Antibody variants against the NotE carrier domain

The target is the carrier domain of the nonribosomal peptide synthetase NotE from Aspergillus sp.

Target sequence: PPTTATEHALQQLYADVLELPIMRISMEDSFVRLGGDSIMAVRLVGAARQAGLVLDIRDVLGTARLEEQARKATPVS

Starting antibody Fv, numbered sequentially along each chain: VH: EVQLVQSGAEVKKPGESLKISCKGSGYDFTKGASGWVRQMPGKGLEWMGDIIPRSGITYYSEKFKVQVTISADKSISTAYLQWSSLKASDTAMYYCARYPTKNKNALEYWGQGTLVTVSS VL: DIVMTQTPLSLSVTPGQPASISCRSSQSLVHYDGINLLHWYLQKPGQSPQLLIYEASNRYEGVPDRFSGSGSGTDFTLKISRVEAEDVGVYYCMQGLPDPITFGQGTKVEIK

This is the structural model for those sequences.
Amino acid sequence: PPTTATEHALQQLYADVLELPIMRISMEDSFVRLGGDSIMAVRLVGAARQAGLVLDIRDVLGTARLEEQARKATPVS
Amino acid sequence: EVQLVQSGAEVKKPGESLKISCKGSGYDFTKGASGWVRQMPGKGLEWMGDIIPRSGITYYSEKFKVQVTISADKSISTAYLQWSSLKASDTAMYYCARYPTKNKNALEYWGQGTLVTVSS
Amino acid sequence: DIVMTQTPLSLSVTPGQPASISCRSSQSLVHYDGINLLHWYLQKPGQSPQLLIYEASNRYEGVPDRFSGSGSGTDFTLKISRVEAEDVGVYYCMQGLPDPITFGQGTKVEIK
Repeated sequence: PPTTATEHALQQLYADVLELPIMRISMEDSFVRLGGDSIMAVRLVGAARQAGLVLDIRDVLGTARLEEQARKATPVS
Repeated sequence: EVQLVQSGAEVKKPGESLKISCKGSGYDFTKGASGWVRQMPGKGLEWMGDIIPRSGITYYSEKFKVQVTISADKSISTAYLQWSSLKASDTAMYYCARYPTKNKNALEYWGQGTLVTVSS
Repeated sequence: DIVMTQTPLSLSVTPGQPASISCRSSQSLVHYDGINLLHWYLQKPGQSPQLLIYEASNRYEGVPDRFSGSGSGTDFTLKISRVEAEDVGVYYCMQGLPDPITFGQGTKVEIK
């Protein structure tokens, strides 16, 4: 389960973009492991920005876990 | 219209293998999850496990983890439940169900059930 | 595993009278966002289960307003304000927290 507001927000964004049950998205999952592709990754980054978070698309397409991405996320200035 | 159509009733002997199916229509099969629920004769409902068809990741109840295999074929929008070696105690009604992204694991749509009878 | 306990296990109700079913969980069902992950199903005789109430209190599409759900945390209630013949069957609560998802034992509702 998420332990921070940012982790919870990112979990929701994953669920929305991947269209998966939110309760099946763990903090140890990566976007690609859950079946995300490059088109979905662009949508995730865009949706995150609208929610006030800047994500690195290289992490999204890599092996970075959701918890790691949440730690690295920066606020939109 | 969302529909989950399961394969027909099965009569088997102990030790035989079996694979039953659940075909989804009226929605994108790669969205959400497909689950399986057992109901033994005269008993309540037991969650067995589910699969995320997009990723292939499966989740099992500890009770069923080594007894069954859950799988899916995205190309034909079908989830499967299979046994390598049936026991008489596997006699039950088996339902498939769909979890949408909403309703936090609520089983929104259910198949009609597949009756599996295992007897010598 | 989260144990879901329903009471009573059986009800015999005069048509038009209210019915109330309790569901208690061994752990809190409150999700991080404050939502209770408790769902109610009805299995009519010879049929598959059908969703009635999701997230403790939300009626599913097409469910009559005589059905209502309430409660939070560990204690939940399903109420039928006026039981009709079509309401007979077995009612189950289910918790939606993963690993594993669990059901109550069921409550059989009959018309007397």

All structures and binding changes are computed predictions, not measurements.

The first variant carries heavy S55G, replacing a CDR-H2 serine that rests against target Leu34. Its predicted effect on binding is neutral, and the starting design remains the running best. The glycine only grazes target Arg33, Leu34 and Gly35, while heavy Tyr59 gains a hydrogen bond to target Asp29. The serine side chain appears dispensable.

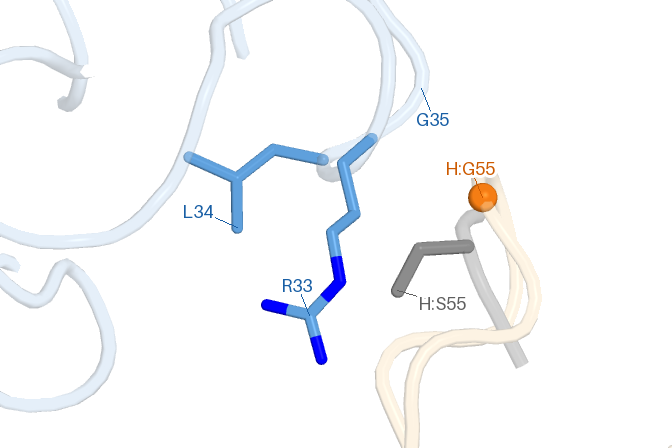
Heavy S55G beside target Arg33, Leu34 and Gly35, with the old side chain in gray, the new in orange and target residues in blue. In every panel, a dashed line is a polar contact in that particular model; the text goes by what most predictions agree on, which may be fewer bonds.

Light P98Q replaces a CDR-L3 proline that lies against target Met23. In this variant, predicted recognition of the target is better, and it becomes the running best. The glutamine makes no lasting contact, but light Ile101 now meets Met23. Removing the rigid proline may let the loop bring this hydrophobic side chain to the methionine.

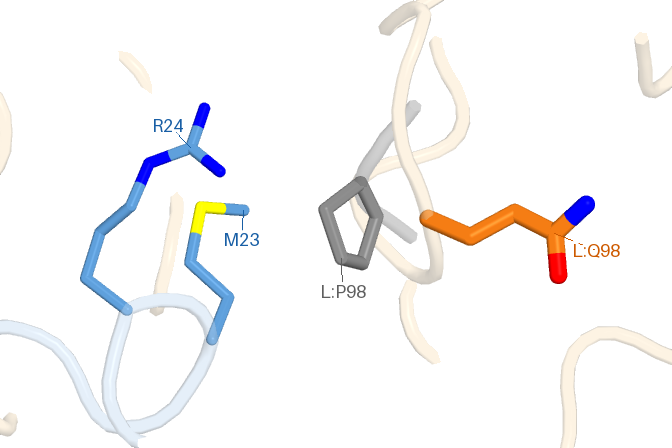
Light P98Q with target Met23 and Arg24.

Heavy P100R/N105D changes two CDR-H3 residues: the proline grazes target Pro21, and the asparagine grazes target Pro21, Ile22 and Met23. Predicted binding worsens, and the pair is dropped. Neither new residue holds a contact with the target. Charged side chains may be poorly suited to this nonpolar stretch, although the two effects cannot be separated.

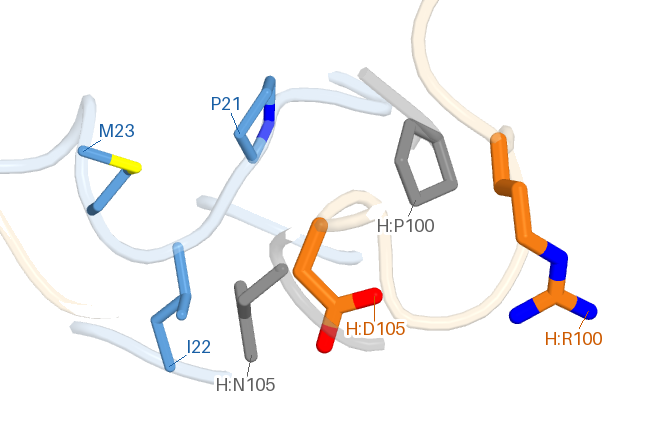
Heavy P100R/N105D with target Pro21, Ile22 and Met23.

Heavy G32D/R54N/T101V spans all three heavy-chain binding loops. Heavy Gly32 shares a backbone hydrogen bond with target Glu19, heavy Thr101 touches the same glutamate, and heavy Arg54 lies against target Met40. The variant shows much poorer predicted binding and is discarded. It has no reliably modelled placement, so its contacts are unknown, but an aspartate near Glu19 could be repelled.

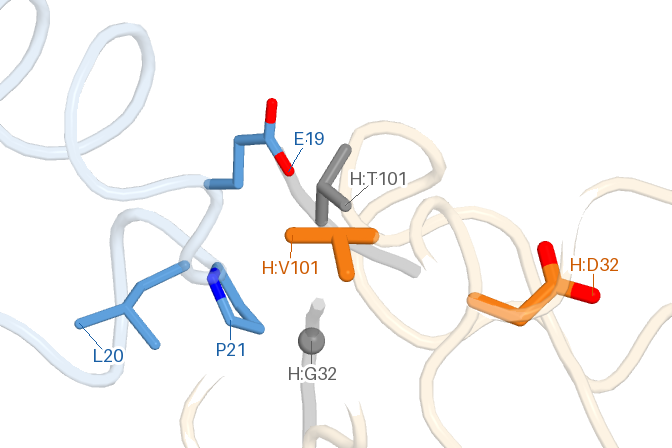
Heavy G32D and T101V with target Glu19, Leu20 and Pro21.

Heavy Y59W enlarges a CDR-H2 aromatic residue that sits against target Arg24. The predicted result is a setback, so tyrosine stays. Tryptophan meets the same arginine, and the contacts do not explain the difference.

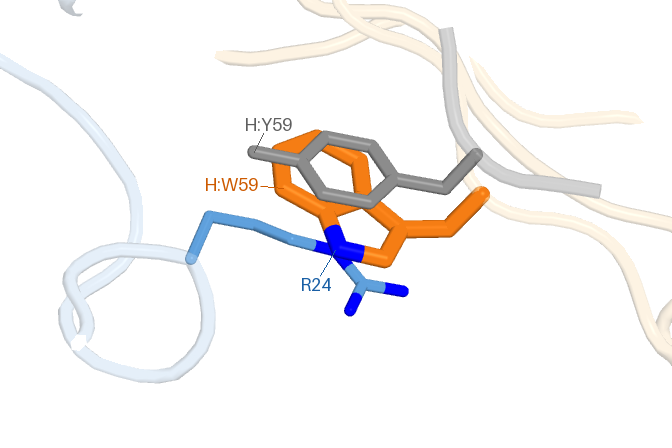
Heavy Y59W with target Arg24.

Heavy G32A/light I101W enlarges both the glycine bonded to the backbone of target Glu19 and the isoleucine touching target Met23. Predicted recognition is much poorer, and neither replacement is kept. No dependable arrangement of the complex emerges. Either position may lack room for the added bulk.

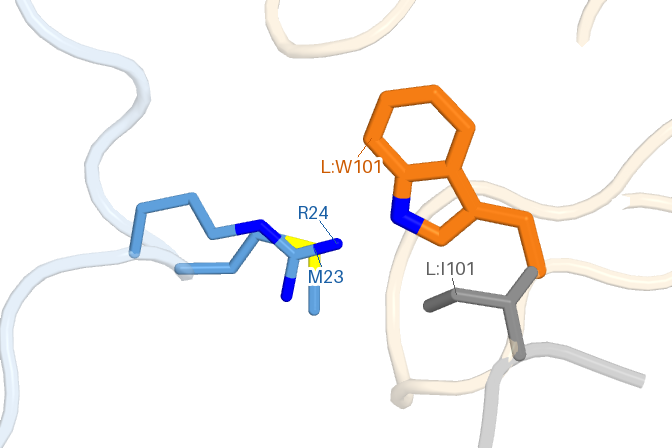
Light I101W with target Met23 and Arg24.

The next variant combines heavy I57R with light Y32W/G96T. Heavy Ile57 touches target Arg33, and light Gly96 grazes target Met23. Light Tyr32, in CDR-L1, covers target Pro2, Thr4, Ala5 and His8 and hydrogen-bonds to the Ala5 backbone. Predicted binding improves greatly, and all three replacements enter the running best.

Heavy Arg57 forms a salt bridge with target Asp29, although it also lies against the like-charged Arg33. Light Trp32 covers target Thr3, Thr4, Ala5 and His8, and light Thr96 presses against Met23. Heavy Ser55, Tyr59 and Lys102 gain hydrogen bonds to the target backbone. Charge pairing and fuller packing plausibly contribute, but no single replacement can take the credit.

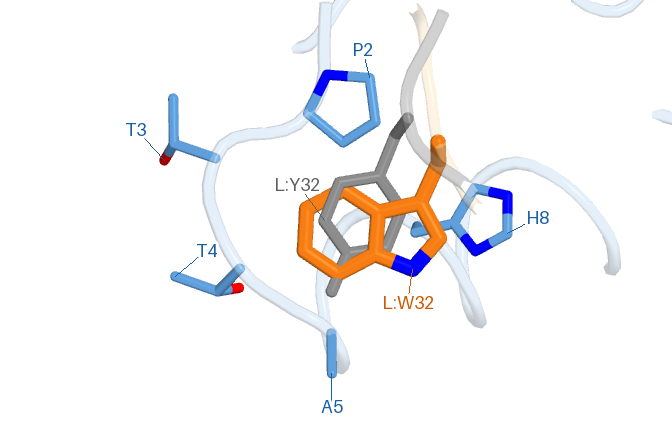
Light Y32W with target Pro2, Thr3, Thr4, Ala5 and His8.

Light D33N neutralizes a CDR-L1 aspartate in marginal contact with target His8. The variant shows poorer predicted binding and is set aside. The asparagine brushes target Gln12 and Ile22 instead, and heavy Arg54, Ser55 and Lys102 lose hydrogen bonds to the target backbone. This peripheral position may influence how the whole antibody sits.

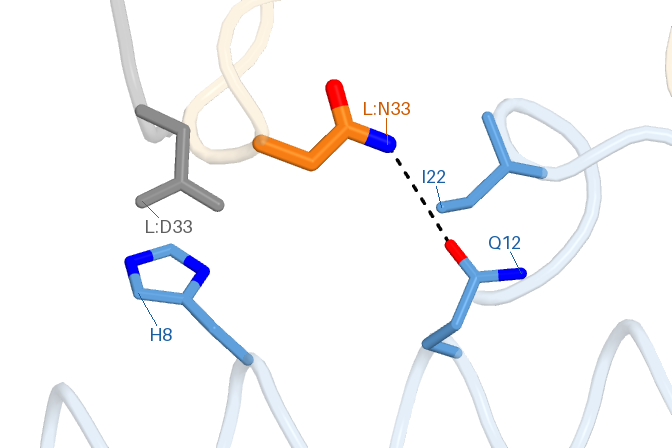
Light D33N with target His8, Gln12 and Ile22.

Heavy R54G/Y99P comes together with light D99E. Heavy Arg54 bonds to the backbone of target Leu18 and touches target Gly35 and Met40, heavy Tyr99 contacts target Pro21 and Met23, and light Asp99 pairs with target Arg24. The prediction is a large setback, leaving the running best unchanged. The glutamate preserves the salt bridge, but the glycine only grazes Gly35 and the proline retains only Pro21. The antibody shifts on the target, probably because two large supporting side chains are gone.

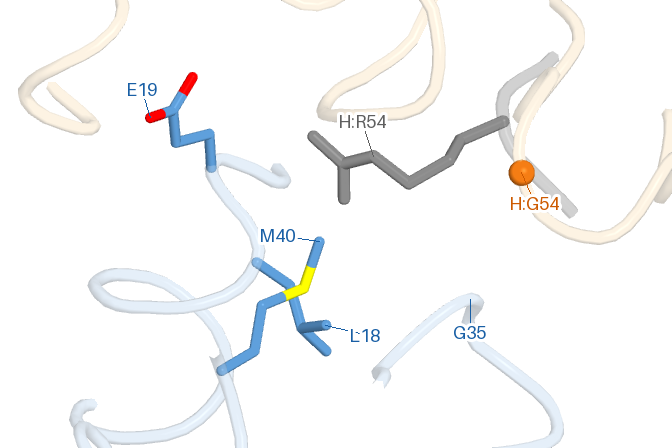
Heavy R54G with target Leu18, Glu19, Gly35 and Met40.

Light W32Y/D33G replaces the tryptophan covering target Thr3, Thr4, Ala5 and His8, along with the aspartate beside His8. Predicted recognition is poorer, and the pair is not kept. Tyrosine recovers its earlier contacts and adds a backbone hydrogen bond to His8, while the glycine stays marginal. Heavy Arg54 trades its bond to target Leu18 for bonds to target Gly35 and Asp37. The local contacts offer no clear explanation, and either replacement could be responsible.

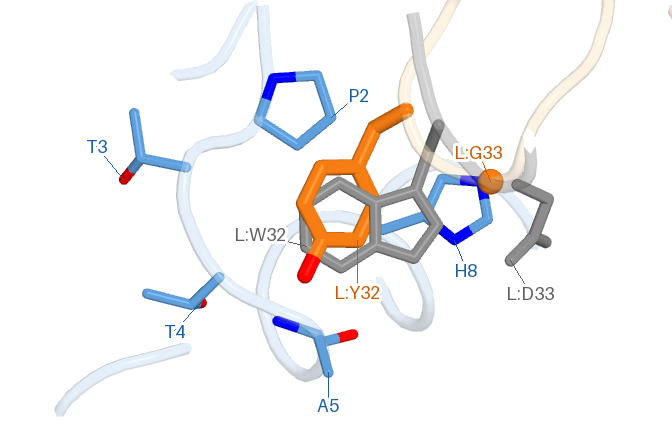
Light W32Y/D33G with target Pro2, Thr3, Thr4, Ala5 and His8.

Heavy K31N/N105I is combined with light W32Q. Heavy Lys31 forms a salt bridge with target Glu19, heavy Asn105 now bonds to the backbone of target Ile22 and Met23, and light Trp32 covers the target's N-terminal segment. Predicted binding worsens sharply, and the variant is dropped. Its position on the target is uncertain. Removing a charge, a hydrogen-bonding amide and an aromatic surface together may leave too few anchors.

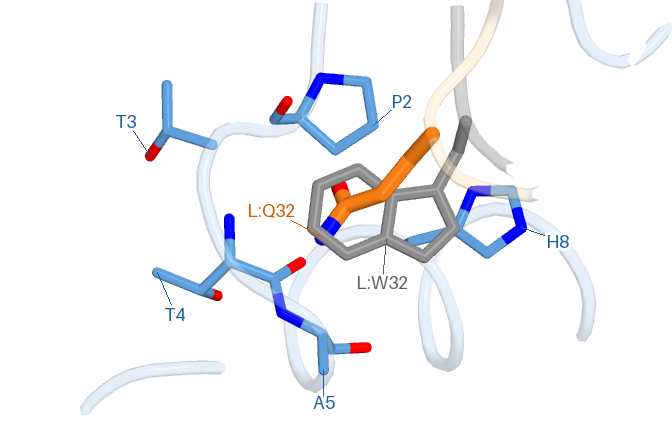
Light W32Q with target Pro2, Thr3, Thr4, Ala5 and His8.

Heavy I52Y replaces a CDR-H2 isoleucine nestled against target Leu20. The variant shows much poorer predicted binding, so isoleucine stays. Tyrosine reaches target Leu20, Pro21 and Arg24 and hydrogen-bonds to the arginine, but the antibody moves. Heavy Gly32, Ala33 and Arg54 lose interactions with target Glu19, Pro21 and Leu18, respectively. The ring seems too large for this site, gaining contacts at its neighbors' expense.

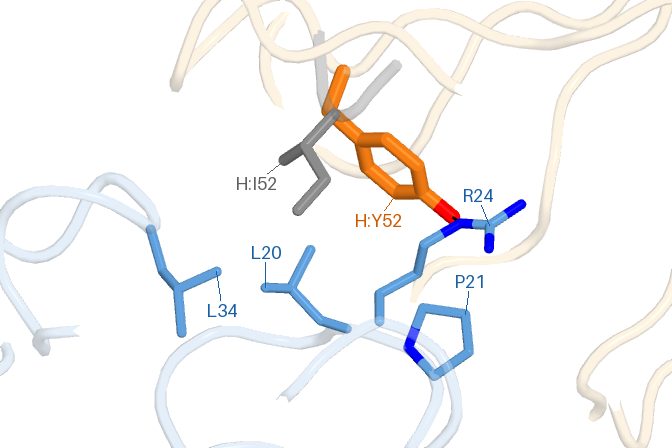
Heavy I52Y with target Leu20, Pro21, Arg24 and Leu34.

Heavy P100I/N105D alters the proline near target Pro21 and the asparagine bonded to the backbone of target Ile22 and Met23. The computed outcome is a large setback, and neither is retained. The isoleucine finds no stable partner, and the aspartate touches Pro21 and keeps the Ile22 bond but loses Met23 as the antibody shifts. Both variants containing N105D fare worse, which suggests a preference for the neutral amide, though each also changes heavy Pro100.

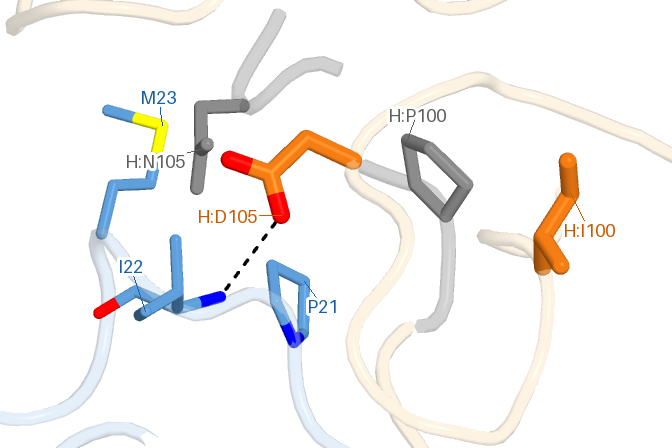
Heavy P100I/N105D with target Pro21, Ile22 and Met23.

Heavy R54V/Y59E replaces the arginine spanning target Leu18, Gly35 and Met40 and the tyrosine that touches target Arg24 and bonds to its backbone. Predicted recognition is much poorer, and the running best stands. Valine reaches only Gly35. Glutamate still touches Arg24 but loses the hydrogen bond and forms no salt bridge. Both new side chains may be too short to reproduce the original interactions.

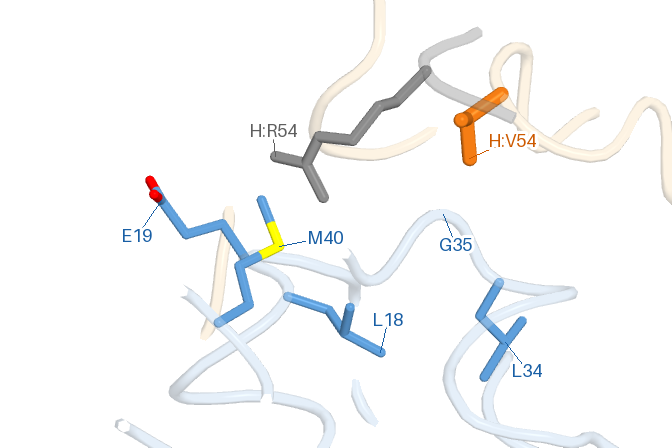
Heavy R54V with target Leu18, Glu19, Leu34, Gly35 and Met40.

Heavy S55Q/light W32L changes the serine that touches target Leu34 and bonds to the backbone of target Arg33, plus the tryptophan on the target's N-terminal segment. Predicted binding worsens, and the pair is discarded. Glutamine preserves the serine's contacts and adds target Gly35, whereas leucine keeps target Thr4 and His8 but loses Thr3 and Ala5. Reduced coverage is a plausible cause, though the bulkier glutamine may contribute.

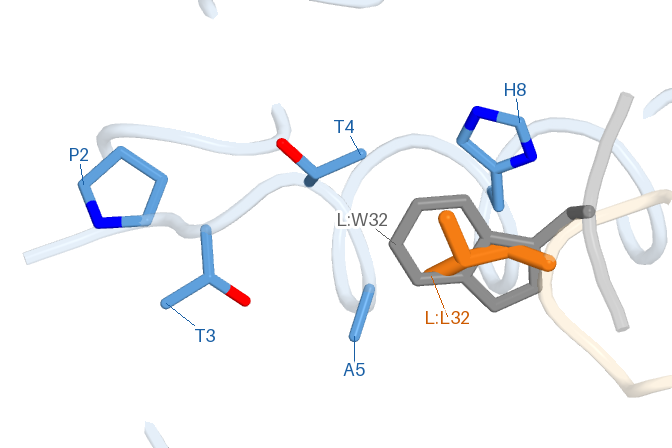
Light W32L with target Pro2, Thr3, Thr4, Ala5 and His8.

Heavy R57W/Y99F replaces the arginine paired with target Asp29 and the tyrosine against target Pro21 and Met23. The variant shows much poorer predicted binding and is not carried forward. Tryptophan lies against target Arg33 and bonds to its backbone but cannot form the salt bridge, and phenylalanine retains only Pro21. The lost charge pair, the lost Met23 contact or both may account for the decline.

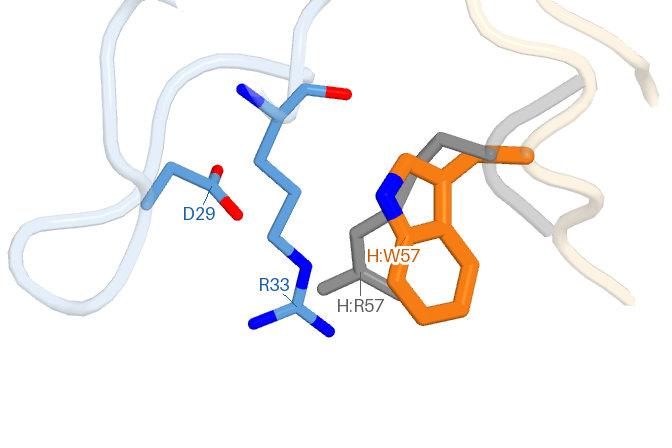
Heavy R57W with target Asp29 and Arg33.

Heavy S55A/P100A replaces the serine contacting target Arg33 and Leu34 and the proline grazing target Pro21. The predicted result is an improvement, and this becomes the running best. Heavy Ala55 keeps the Leu34 contact without the hydrogen bond, and heavy Ala100 has no persistent contact. Heavy Ile52 gains target Arg24, and heavy Lys31 reaches target Met40 while nearing the like-charged target Arg43. Hydrogen bonds to the backbone of target Leu18 and Glu19 are lost. These mixed changes give no clear explanation, although the loops may settle more comfortably.

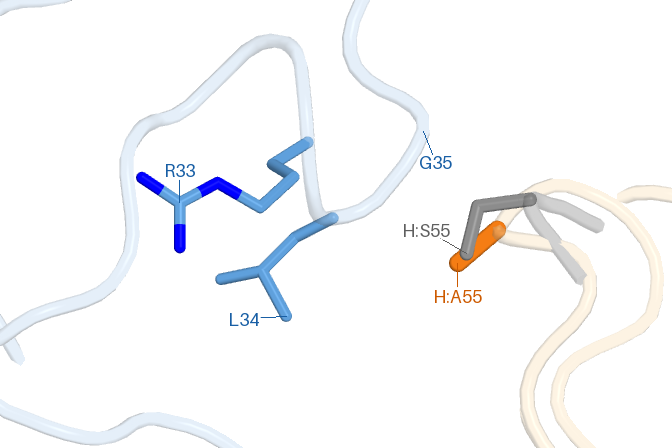
Heavy S55A with target Arg33, Leu34 and Gly35.

The overall best design carries heavy S55A/I57R/P100A and light Y32W/G96T/P98Q. It is predicted to bind far better than the starting design, and its interface is modelled with confidence.

Final sequence: VH: EVQLVQSGAEVKKPGESLKISCKGSGYDFTKGASGWVRQMPGKGLEWMGDIIPRAGRTYYSEKFKVQVTISADKSISTAYLQWSSLKASDTAMYYCARYATKNKNALEYWGQGTLVTVSS VL: DIVMTQTPLSLSVTPGQPASISCRSSQSLVHWDGINLLHWYLQKPGQSPQLLIYEASNRYEGVPDRFSGSGSGTDFTLKISRVEAEDVGVYYCMQTLQDPITFGQGTKVEIK

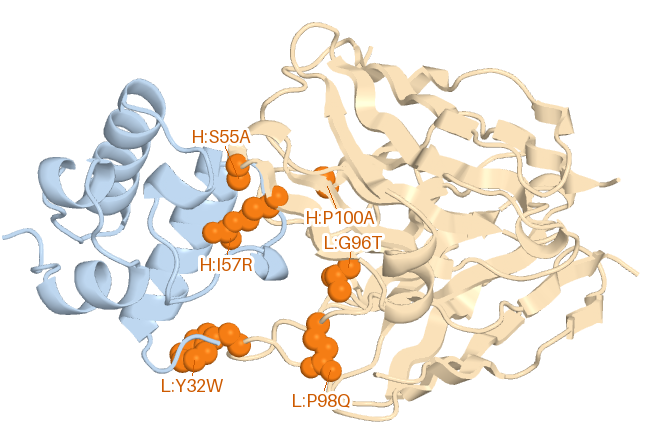
The whole final complex, with the target in pale blue, the antibody in pale orange and side chains that differ from the start as orange spheres.

The predictions favor a binder that packs against the target's nonpolar stretch from Leu20 to Met23 and matches the charges around it. The packing comes from a small residue at heavy 33, isoleucines at heavy 52 and light 101, and tyrosine at heavy 99, with the neutral amide of heavy Asn105 bonding to the target backbone. Positive side chains face the target's acids: heavy Lys31 and Arg98 at Glu19, heavy Arg57 at Asp29, and heavy Arg54 at Asp37. Target Arg24 takes the carboxylates of heavy Asp50 and light Asp99, with heavy Tyr59 alongside. A broad aromatic at light 32 appears to suit the target's N-terminal segment, and small residues suffice at heavy 55 and 100.

Single replacements argue against tyrosine at heavy 52, tryptophan at heavy 59 and asparagine at light 33. With less certainty, because the replacements come in groups, the predictions also disfavor enlarging heavy Gly32 or light Ile101, shortening heavy Arg54, and replacing heavy Lys31, Arg57, Tyr99 or Asn105, or light Trp32.